The target was a universal stress protein from Pelotomaculum sp. PtaB.Bin104. The site on it comprised one face of a helix, the loop preceding that helix and a few neighbouring residues.

Target sequence: MYDKILVAFDNGNQSQKALDNAIKLARSLKSKISIVTSFNISDYTLSFGEVAVRKEIEDQTRSHIEEILKSAAEKVAQEGIEVNTEILYGTPGEAIAQYAKDKNVNLIVIGSNNRNAIGRMFLGSVSNYVVHHAQRPVLVIRE

Starting antibody Fv: VH: QVQLQESGPGLVEPSGTLSLTCAVSGGSIDSGSSWTWVRQTPGTGLEWIGEINIYGFPHYNPSLKSRVTISVDKSKNQFSLKLSSVIAADTAAYYCARRAANQDALDYWGQGTLVTVSS VL: DIQMTQSPSSLSASVGDRVSITCRASQNISNYLNWYQQKPGKAPKLLINAASTLQSGVPSRVSGSGSGTDFTLTISSLQSEDFATYYCQQYYGYYWTFGQGTKVEIK

A model of the two together, with the target as the first chain:
């Protein structure tokens, strides 16, 4: 039923819980896991005055994301689950939804991301987009 | 109406580690582009210590890089500063601040907290 | 290392005066310069981004100008709430630096 599970991961607490839940599901369902992180390069084109500095920070940030994904993949592999990782470029929600479609993902697992000013859970902009626009089942992990 | 508040010990022994936390309220730590530490003394004025971006990559003032660590705890909506091997010259008011991606400026600041390094 | 030098270090002025504060960068920083205001016991407050763009809520008597290496903050008619210390700050380079500050005092 759910042969391939996609986890949207940013190393935050909610995405760690999403990964943990995906691991539990994959063990029960004998699924594969894809771990993806979105990286929006436009965050850097507006942030630094000197072009060489923008490039350096982008490259260092990309390398940092690669290490985070490597560490997350090792956690999954320790459970005996087949795993791959990918950095998705562009608008995060769109990139995640398109990747799920292109790779024929059966289930997207994503965190709720945030609390409002009064402490109620609500969807962040990325998870909200995925819930509304992905053409795949979506599991939102709440606390 | 994002608000920032520094907390941590006001007194640190020489060669020890200065450790501060900034609590973010009225918004998510994921909503800013970067989270910044700045310090101030009457003699040296304002000094940018460093920042951490929303992807978790820090970058630091080269003069402090060997001694500074900035990190984020998204579950607590907080970010932190550790400065190791402190000396008397590290006595300062420490501010946390938000760097807005669309302006490259520090648009929200904490109240600041004084940290004294004394023997 | 981009050094920012402000002039003067302090000035005394009366309500209604026009004052100007200058900031010089040790290299060309285009327009990548911010101005902050700080009152005693308070955190700095952003006034101007990108050399000349006023922040929301900043009165129109405050203006910024310049590019390259030389920048000016002008207050066209001082009010009582303008007595403070003003800092310039560059964001062109890998790490940010501030000017040493200019204290504007009541005469």
């Amino acid at each position: 039923m759910y042969d391939k599970i996609l986890v949207a991961f940013d190393n935050g607490n909610q995405s760690q819980k999403a990964l943990d839940n995906a691991i539990k599901l994959a063990r029960s369902l004998k699924s594969k896991i894809s771990i993806v992180t979105s990286f929006n390069i436009s965050d850097y084109t507006l942030s630094f005055g000197e072009v060489a500095v923008r490039k350096e920070i982008e490259d260092q940030t990309r390398s940092h994301i690669e290490e985070i994904l490597k560490s997350a993949a090792e956690k999954v592999a320790q459970e005996g689950i087949e795993v791959n990782t990918e950095i998705l470029y562009g608008t995060p929600g769109e990139a995640i939804a398109q990747y799920a479609k292109d790779k024929n993902v059966n289930l997207i697992v994503i965190g709720s991301n945030n609390r409002n000013a009064i402490g109620r859970m609500f969807l962040g902009s990325v998870s909200n987009y995925v819930v509304h626009h992905a053409q795949r089942p979506v599991l939102v992990i709440r606390e | 109406q994002v608000q920032l508040q520094e907390s941590g010990p006001g007194l640190v022994e020489p060669s020890g580690t200065l450790s501060l936390t900034c609590a973010v309220s009225g918004g998510s730590i994921d909503s800013g582009s970067s989270w910044t530490w700045v310090r101030q003394t009457p003699g040296t004025g304002l000094e940018w210590i460093g920042e951490i971006n929303i992807y978790g990559f820090p970058h630091y003032n080269p003069s402090l890089k060997s001694r500074v660590t900035i990190s984020v705890d998204k579950s607590k909506n907080q970010f932190s500063l550790k400065l190791s091997s402190v000396i008397a010259a590290d006595t300062a008011a420490y501010y946390c601040a938000r760097r807005a991606a669309n302006q490259d400026a520090l648009d929200y600041w904490g109240q600041g907290t004084l940290v004294t390094v004394s023997s | 290392d981009i050094q920012m030098t402000q002039s003067p270090s302090s000035l005394s002025a009366s309500v209604g005066d026009r004052v100007s504060i200058t900031c010089r960068a040790s290299q060309n920083i285009s327009n990548y310069l911010n101005w902050y205001q700080q009152k005693p016991g308070k955190a700095p407050k952003l006034l101007i981004n990108a050399a000349s763009t006023l922040q929301s809520g900043v009165p129109s008597r405050v203006s910024g100008s310049g590019s390259g290496t030389d920048f000016t903050l002008t207050i066209s008619s001082l009010q009582s709430e303008d007595f403070a210390t003003y800092y310039c700050q560059q964001y062109y380079g890998y790490y940010w630096t501030f000017g040493q500050g200019t204290k504007v005092e009541i005469k």

Every statement about binding here rests on a prediction, and structures and outcomes alike were computed rather than measured. Antibody residues carry H: for the heavy chain or L: for the light chain, while target residues have no prefix. Numbering is sequential along each chain.

## Candidate 1

H:R99Y, L:Y32F and L:Y92V left the antibody about as likely to bind as the start, by the model. The pose shifted, and H:99 traded a marginal contact with S47 for one with R54. L:F32 packed against F48 and V53, replacing the tyrosine's G49 contact and hydrogen bond to R54. L:V92 only grazed V53, and the light chain's backbone hydrogen bonds to G49 and E50 disappeared. The mutations were not kept.

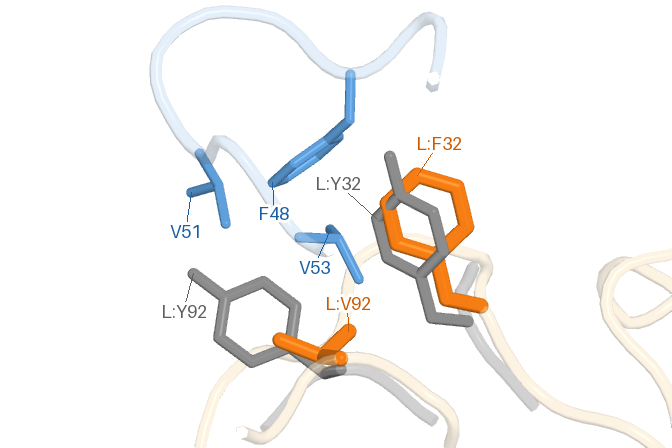
L:Y32F and L:Y92V near F48, V51 and V53, with the old binder laid onto the new pose, old side chains gray, new ones orange and target residues blue. Only one of the repeated predictions is pictured each time, with dashes for its possible hydrogen bonds; the discussion ignores those that don't recur across predictions.

## Candidate 2

Combining H:Y55L, H:G56L and H:F57Q made predicted binding far less likely. H:Y55 had packed against F39, T61 and I65 and hydrogen-bonded to D43 and the N40 backbone. The H:G56 backbone had bonded to H64, and H:F57 had covered Q60, T61 and H64. The candidate had no reliable pose, and the three effects could not be separated.

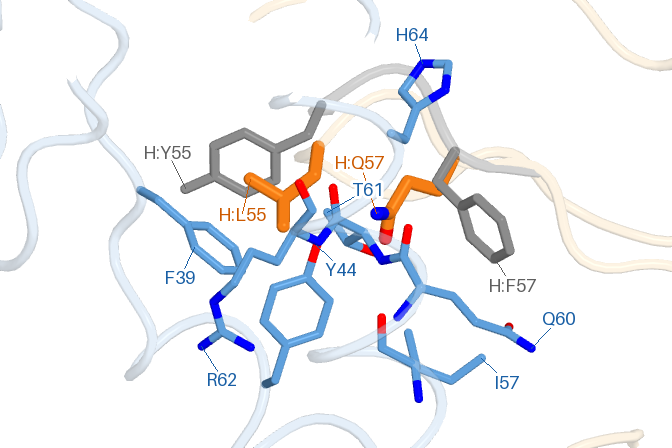
H:Y55L and H:F57Q, overlaid on the earlier pose beside F39, Q60, T61 and H64.

## Candidate 3

With H:Y55E alone, the model judged binding far less likely. It could not place the antibody with confidence. Glutamate probably suited the site poorly because it replaced an aromatic ring with a charge beside the nonpolar F39 and I65.

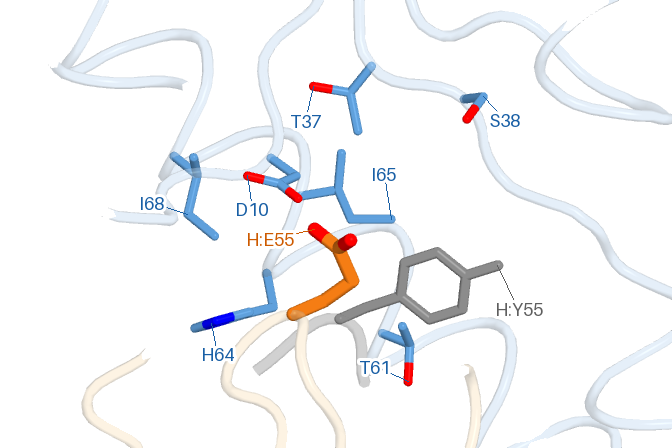
H:Y55E, overlaid on the earlier pose near T61, H64 and I65.

## Candidate 4

The H:Y55N candidate was much less likely to bind, by the model. No dependable pose emerged. Asparagine is neutral and can form hydrogen bonds, but presumably lacked the reach and surface to pack against F39 and I65 while bonding to N40.

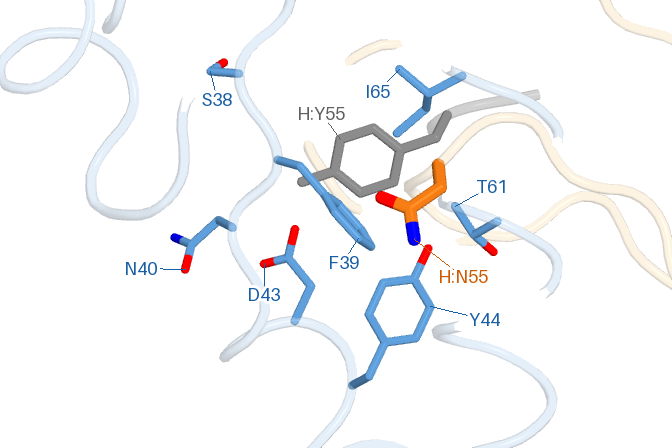
H:Y55N, overlaid on the earlier pose near F39, N40, D43 and I65.

## Candidate 5

H:I54P raised the predicted likelihood of binding. Isoleucine had only brushed D43, whereas proline packed against Y44. Proline rings sit well against aromatic faces, and the restricted backbone may also have steadied CDR-H2. This became the best design so far.

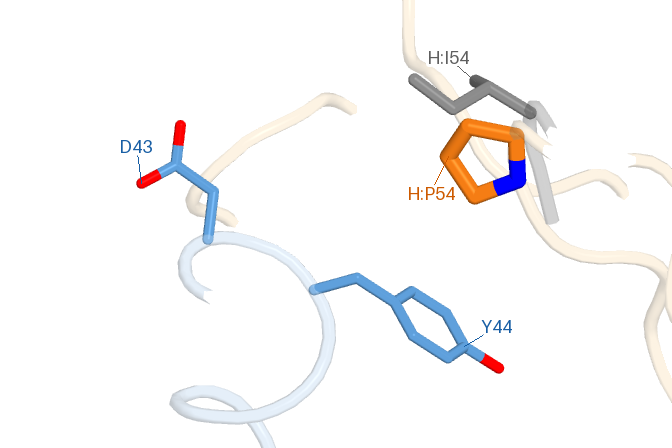
H:I54P beside D43 and Y44.

## Candidate 6

Adding H:N53T, L:Y92R and L:Y94L made binding far less likely in the model. H:N53 had touched Y44 and hydrogen-bonded to T61, while L:Y92 had held G49 and E50 through packing and backbone bonds. L:Y94 had lain against V53, E56 and I57 and bonded to Q60. The resulting pose was uncertain, and no single mutation could be blamed.

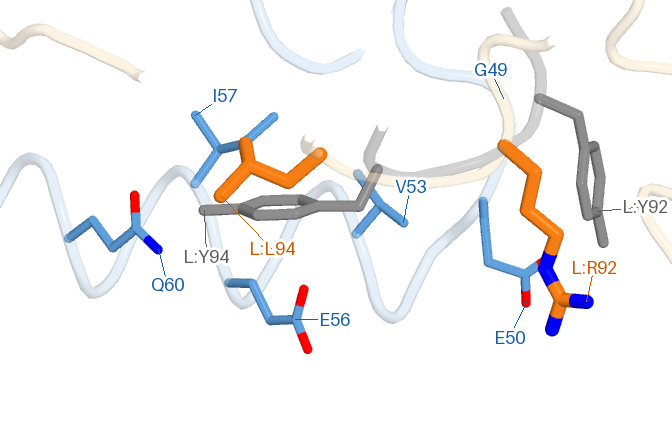
L:Y94L and L:Y92R near G49, E50, V53, E56 and I57.

## Candidate 7

H:H59L, H:N102R and H:L106F together gave a design more likely to bind, by the model. H:L59 retained the histidine's F48 contact and also reached I57, a good match for a nonpolar side chain. H:R102 kept the packing against D43 and added a salt bridge to it. Neither residue at H:106 touched the target consistently. The new contacts plausibly explained the gain, though no mutation was tested alone. All three joined H:I54P in the best design so far.

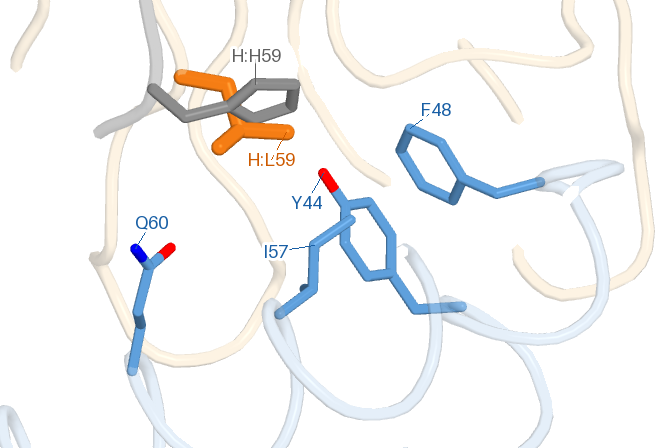
H:H59L among Y44, F48, I57 and Q60.

## Candidate 8

After H:F57L, the modelled likelihood of binding was essentially unchanged. Leucine covered Q60, T61 and H64 as phenylalanine had, suggesting that this patch needed nonpolar bulk more than an aromatic ring. Phenylalanine was retained.

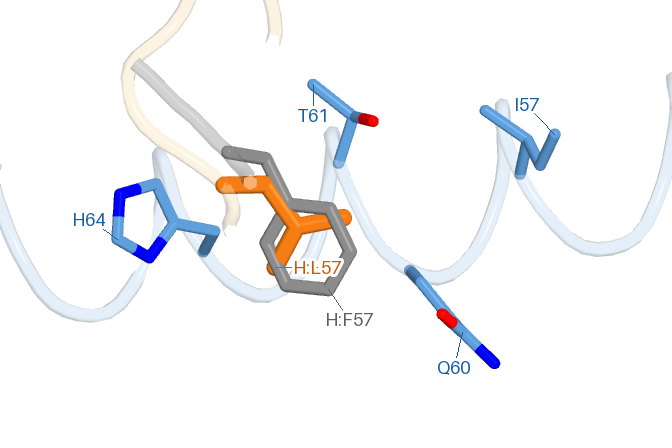
H:F57L beside I57, Q60, T61 and H64.

## Candidate 9

A candidate carrying H:Y55E, H:F57L and L:Y32H was predicted to be far less likely to bind. No trustworthy pose showed what became of the contacts around F39, along the helix or between L:Y32 and G49. Given the earlier single mutations, H:Y55E was the probable cause, although L:Y32H could have contributed.

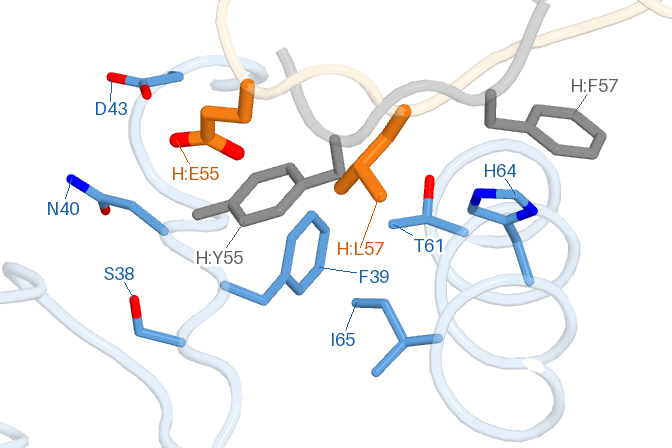
H:Y55E and H:F57L near F39, N40, T61, H64 and I65.

## Candidate 10

H:Y55M, H:G56N and H:D104T sharply lowered the computed chance of binding. Methionine still reached F39 and I65 but lacked the tyrosine's hydrogen bond to N40. H:N56 scarcely met H64, which bonded to the H:M55 backbone instead, and H:T104 preserved the S47 contact. Elsewhere, H:R102 gained a backbone bond with D43, but H:N53 lost its bond to T61, and H:E51 and H:R99 stopped packing against Y44. These losses apparently outweighed the gains.

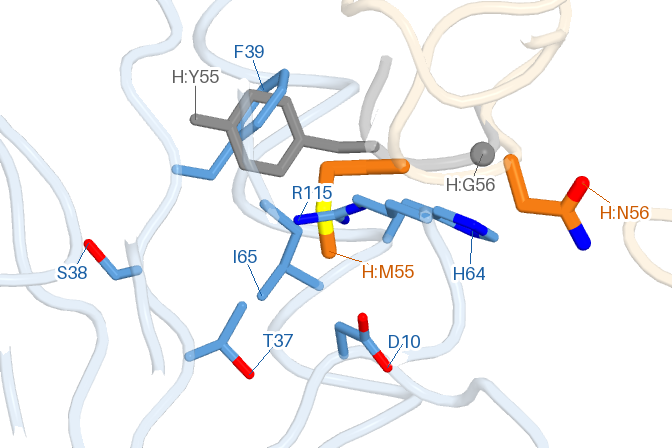
H:Y55M and H:G56N near D10, T37, F39, H64 and I65.

## Candidate 11

H:G56P left the antibody much less likely to bind, according to the model. The glycine backbone had hydrogen-bonded to H64, and the candidate found no convincing pose. Proline lacks an amide hydrogen and cannot adopt many of glycine's conformations, so it may have disrupted that bond or the loop's shape.

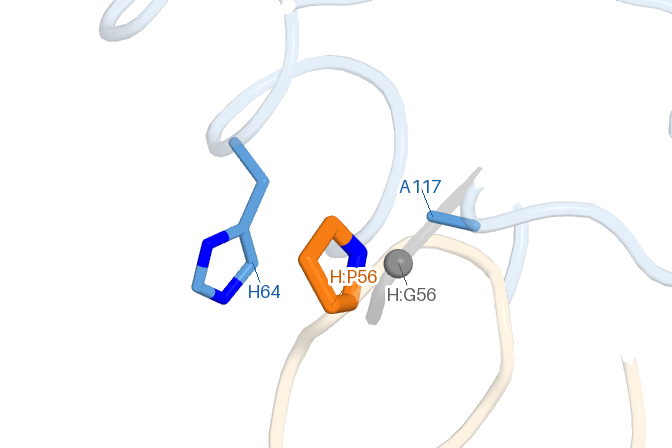
H:G56P near H64 and A117.

## Candidate 12

With H:E51D, predicted binding became far less likely. Glutamate had packed against Y44 and hydrogen-bonded to it, whereas the candidate could not be reliably placed. Aspartate kept the charge, so its shorter reach or an effect on loop support was the likelier problem.

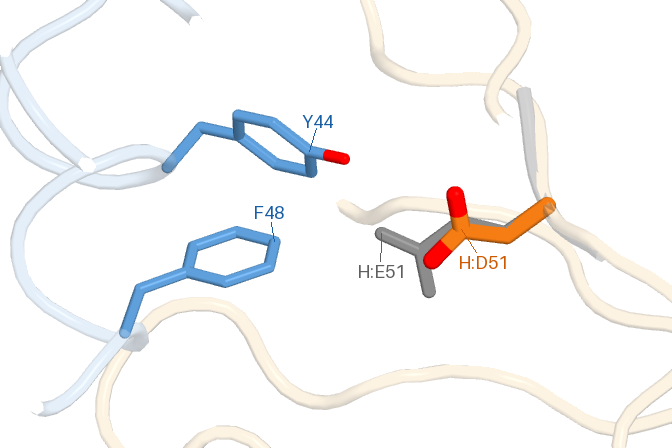
H:E51D, overlaid on the earlier pose beside Y44 and F48.

## Candidate 13

H:Y55I, H:L59R and H:A101P greatly reduced the modelled likelihood of binding. Isoleucine touched F39 and I65 but made no bond to N40. H:R59 kept the F48 and I57 contacts while bringing a charge to them, and H:101 remained peripheral. New contacts formed, including H:P54 against F39, but H:S34 and H:E51 lost their packing against Y44, as did H:F57 against T61. Losing the tyrosine probably mattered, though its share was not isolated.

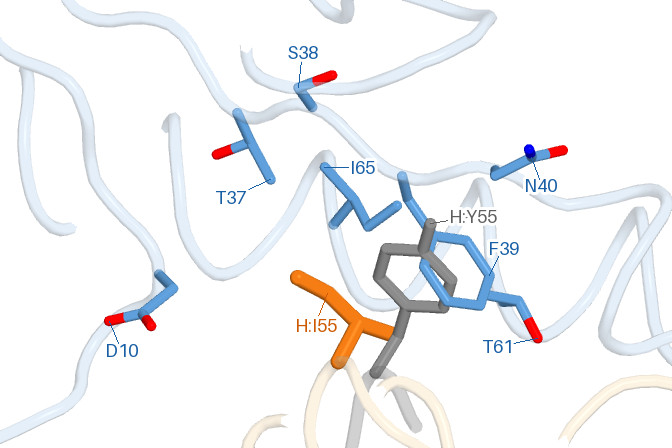
H:Y55I near T37, F39, N40, T61 and I65.

## Candidate 14

L:W96A made the antibody more likely to bind, by the model. Alanine touched F48 as tryptophan had, but the pose shifted. H:N53 and H:P54 gained packing against L46, and H:Y55 against Y44. H:S34 and H:E51 lost their Y44 contacts, so the H:E51 hydrogen bond was dispensable in this pose. Removing the bulky ring may have let the target loop settle better between the chains. The mutation was carried forward into the best design so far.

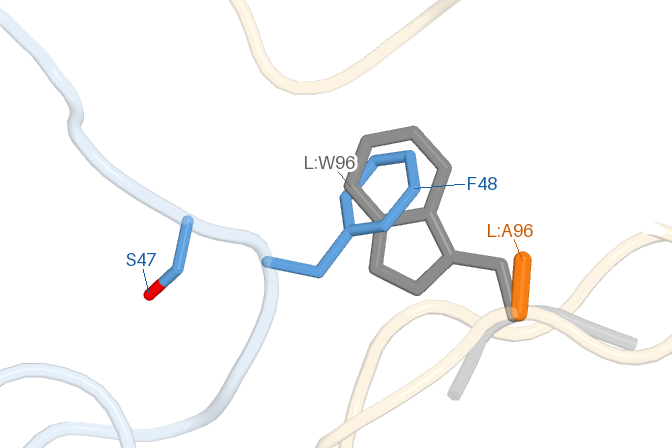
L:W96A beside S47 and F48.

## Candidate 15

On introducing H:Y55S, the predicted chance of binding fell steeply. Tyrosine had by now packed against F39, Y44, L46, T61 and I65 while bonding to the N40 backbone. Serine gave no credible pose, suggesting that a hydroxyl without the ring was insufficient.

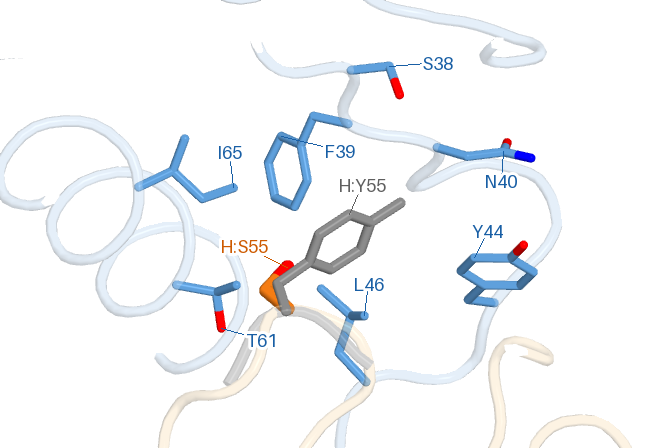
H:Y55S, overlaid on the earlier pose among F39, N40, Y44, L46, T61 and I65.

## Candidate 16

H:D30N made little difference to the predicted likelihood of binding. Aspartate had sat near the similarly charged D10, while asparagine made no lasting target contact. Any repulsion there was probably minor, and the mutation was not adopted.

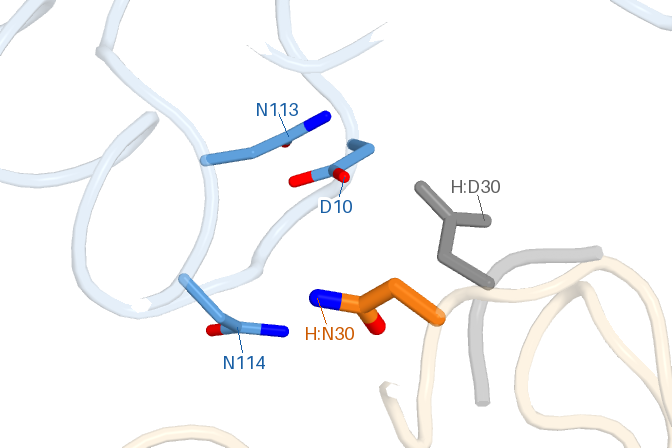
H:D30N near D10, N113 and N114.

## Candidate 17

Together, H:P54Y, L:Q89M and L:Y94F yielded a design far less likely to bind, by the model. H:P54 had rested against Y44 and L46, and L:Q89 had only skimmed F48. L:Y94 had packed along the helix and hydrogen-bonded to E56. Crowding at H:54 or loss of the L:Y94 hydroxyl could have been responsible, but the pose was too uncertain to tell.

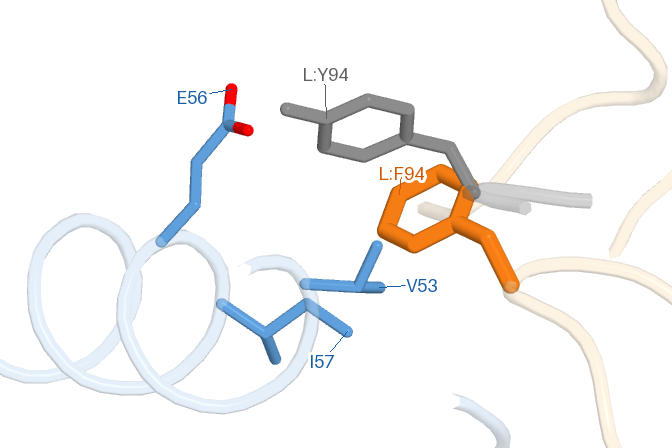
L:Y94F beside V53, E56 and I57.

## The best design and what the predictions favored

Candidate 14 was the best overall, carrying H:I54P, H:H59L, H:N102R, H:L106F and L:W96A. The model placed it confidently and rated it far more likely to bind than the start.

Final sequence: VH: QVQLQESGPGLVEPSGTLSLTCAVSGGSIDSGSSWTWVRQTPGTGLEWIGEINPYGFPLYNPSLKSRVTISVDKSKNQFSLKLSSVIAADTAAYYCARRAARQDAFDYWGQGTLVTVSS VL: DIQMTQSPSSLSASVGDRVSITCRASQNISNYLNWYQQKPGKAPKLLINAASTLQSGVPSRVSGSGSGTDFTLTISSLQSEDFATYYCQQYYGYYATFGQGTKVEIK

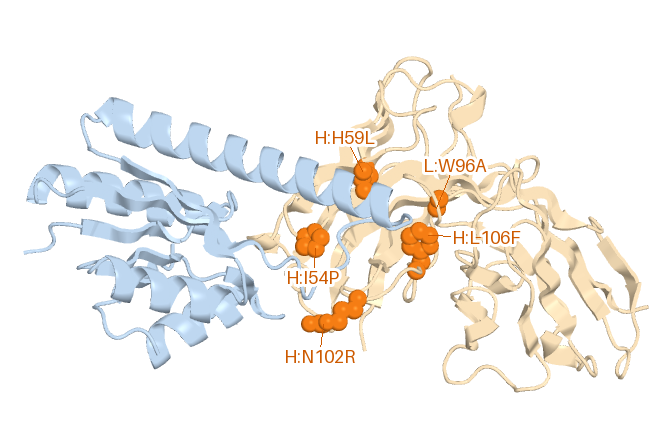
The final complex, with the target pale blue, the binder pale orange and side chains that differ from the start as orange spheres.

The predictions favored an interface centred on CDR-H2, with tyrosine at H:55 combining broad packing and a hydrogen bond to the N40 backbone. Around it, they favored proline at H:54 against Y44 and L46, glycine at H:56 beside H64, and phenylalanine or leucine at H:57 on the helix. Leucine at H:59 against I57, arginine at H:102 paired with D43, and phenylalanine at H:106, which reached F48 in the final pose, were supported only as a group. In the light chain, a small side chain at L:96 was preferred beside F48, while tyrosines at L:32, L:91, L:92 and L:94 lined the loop and adjoining helix.

The predictions argued against replacing H:Y55 with polar, acidic or aliphatic side chains, although the aliphatic ones appeared only in combinations and no other aromatic was tried. They also disfavored proline at H:56 and, in the pose where it was tested, shortening H:E51 to aspartate.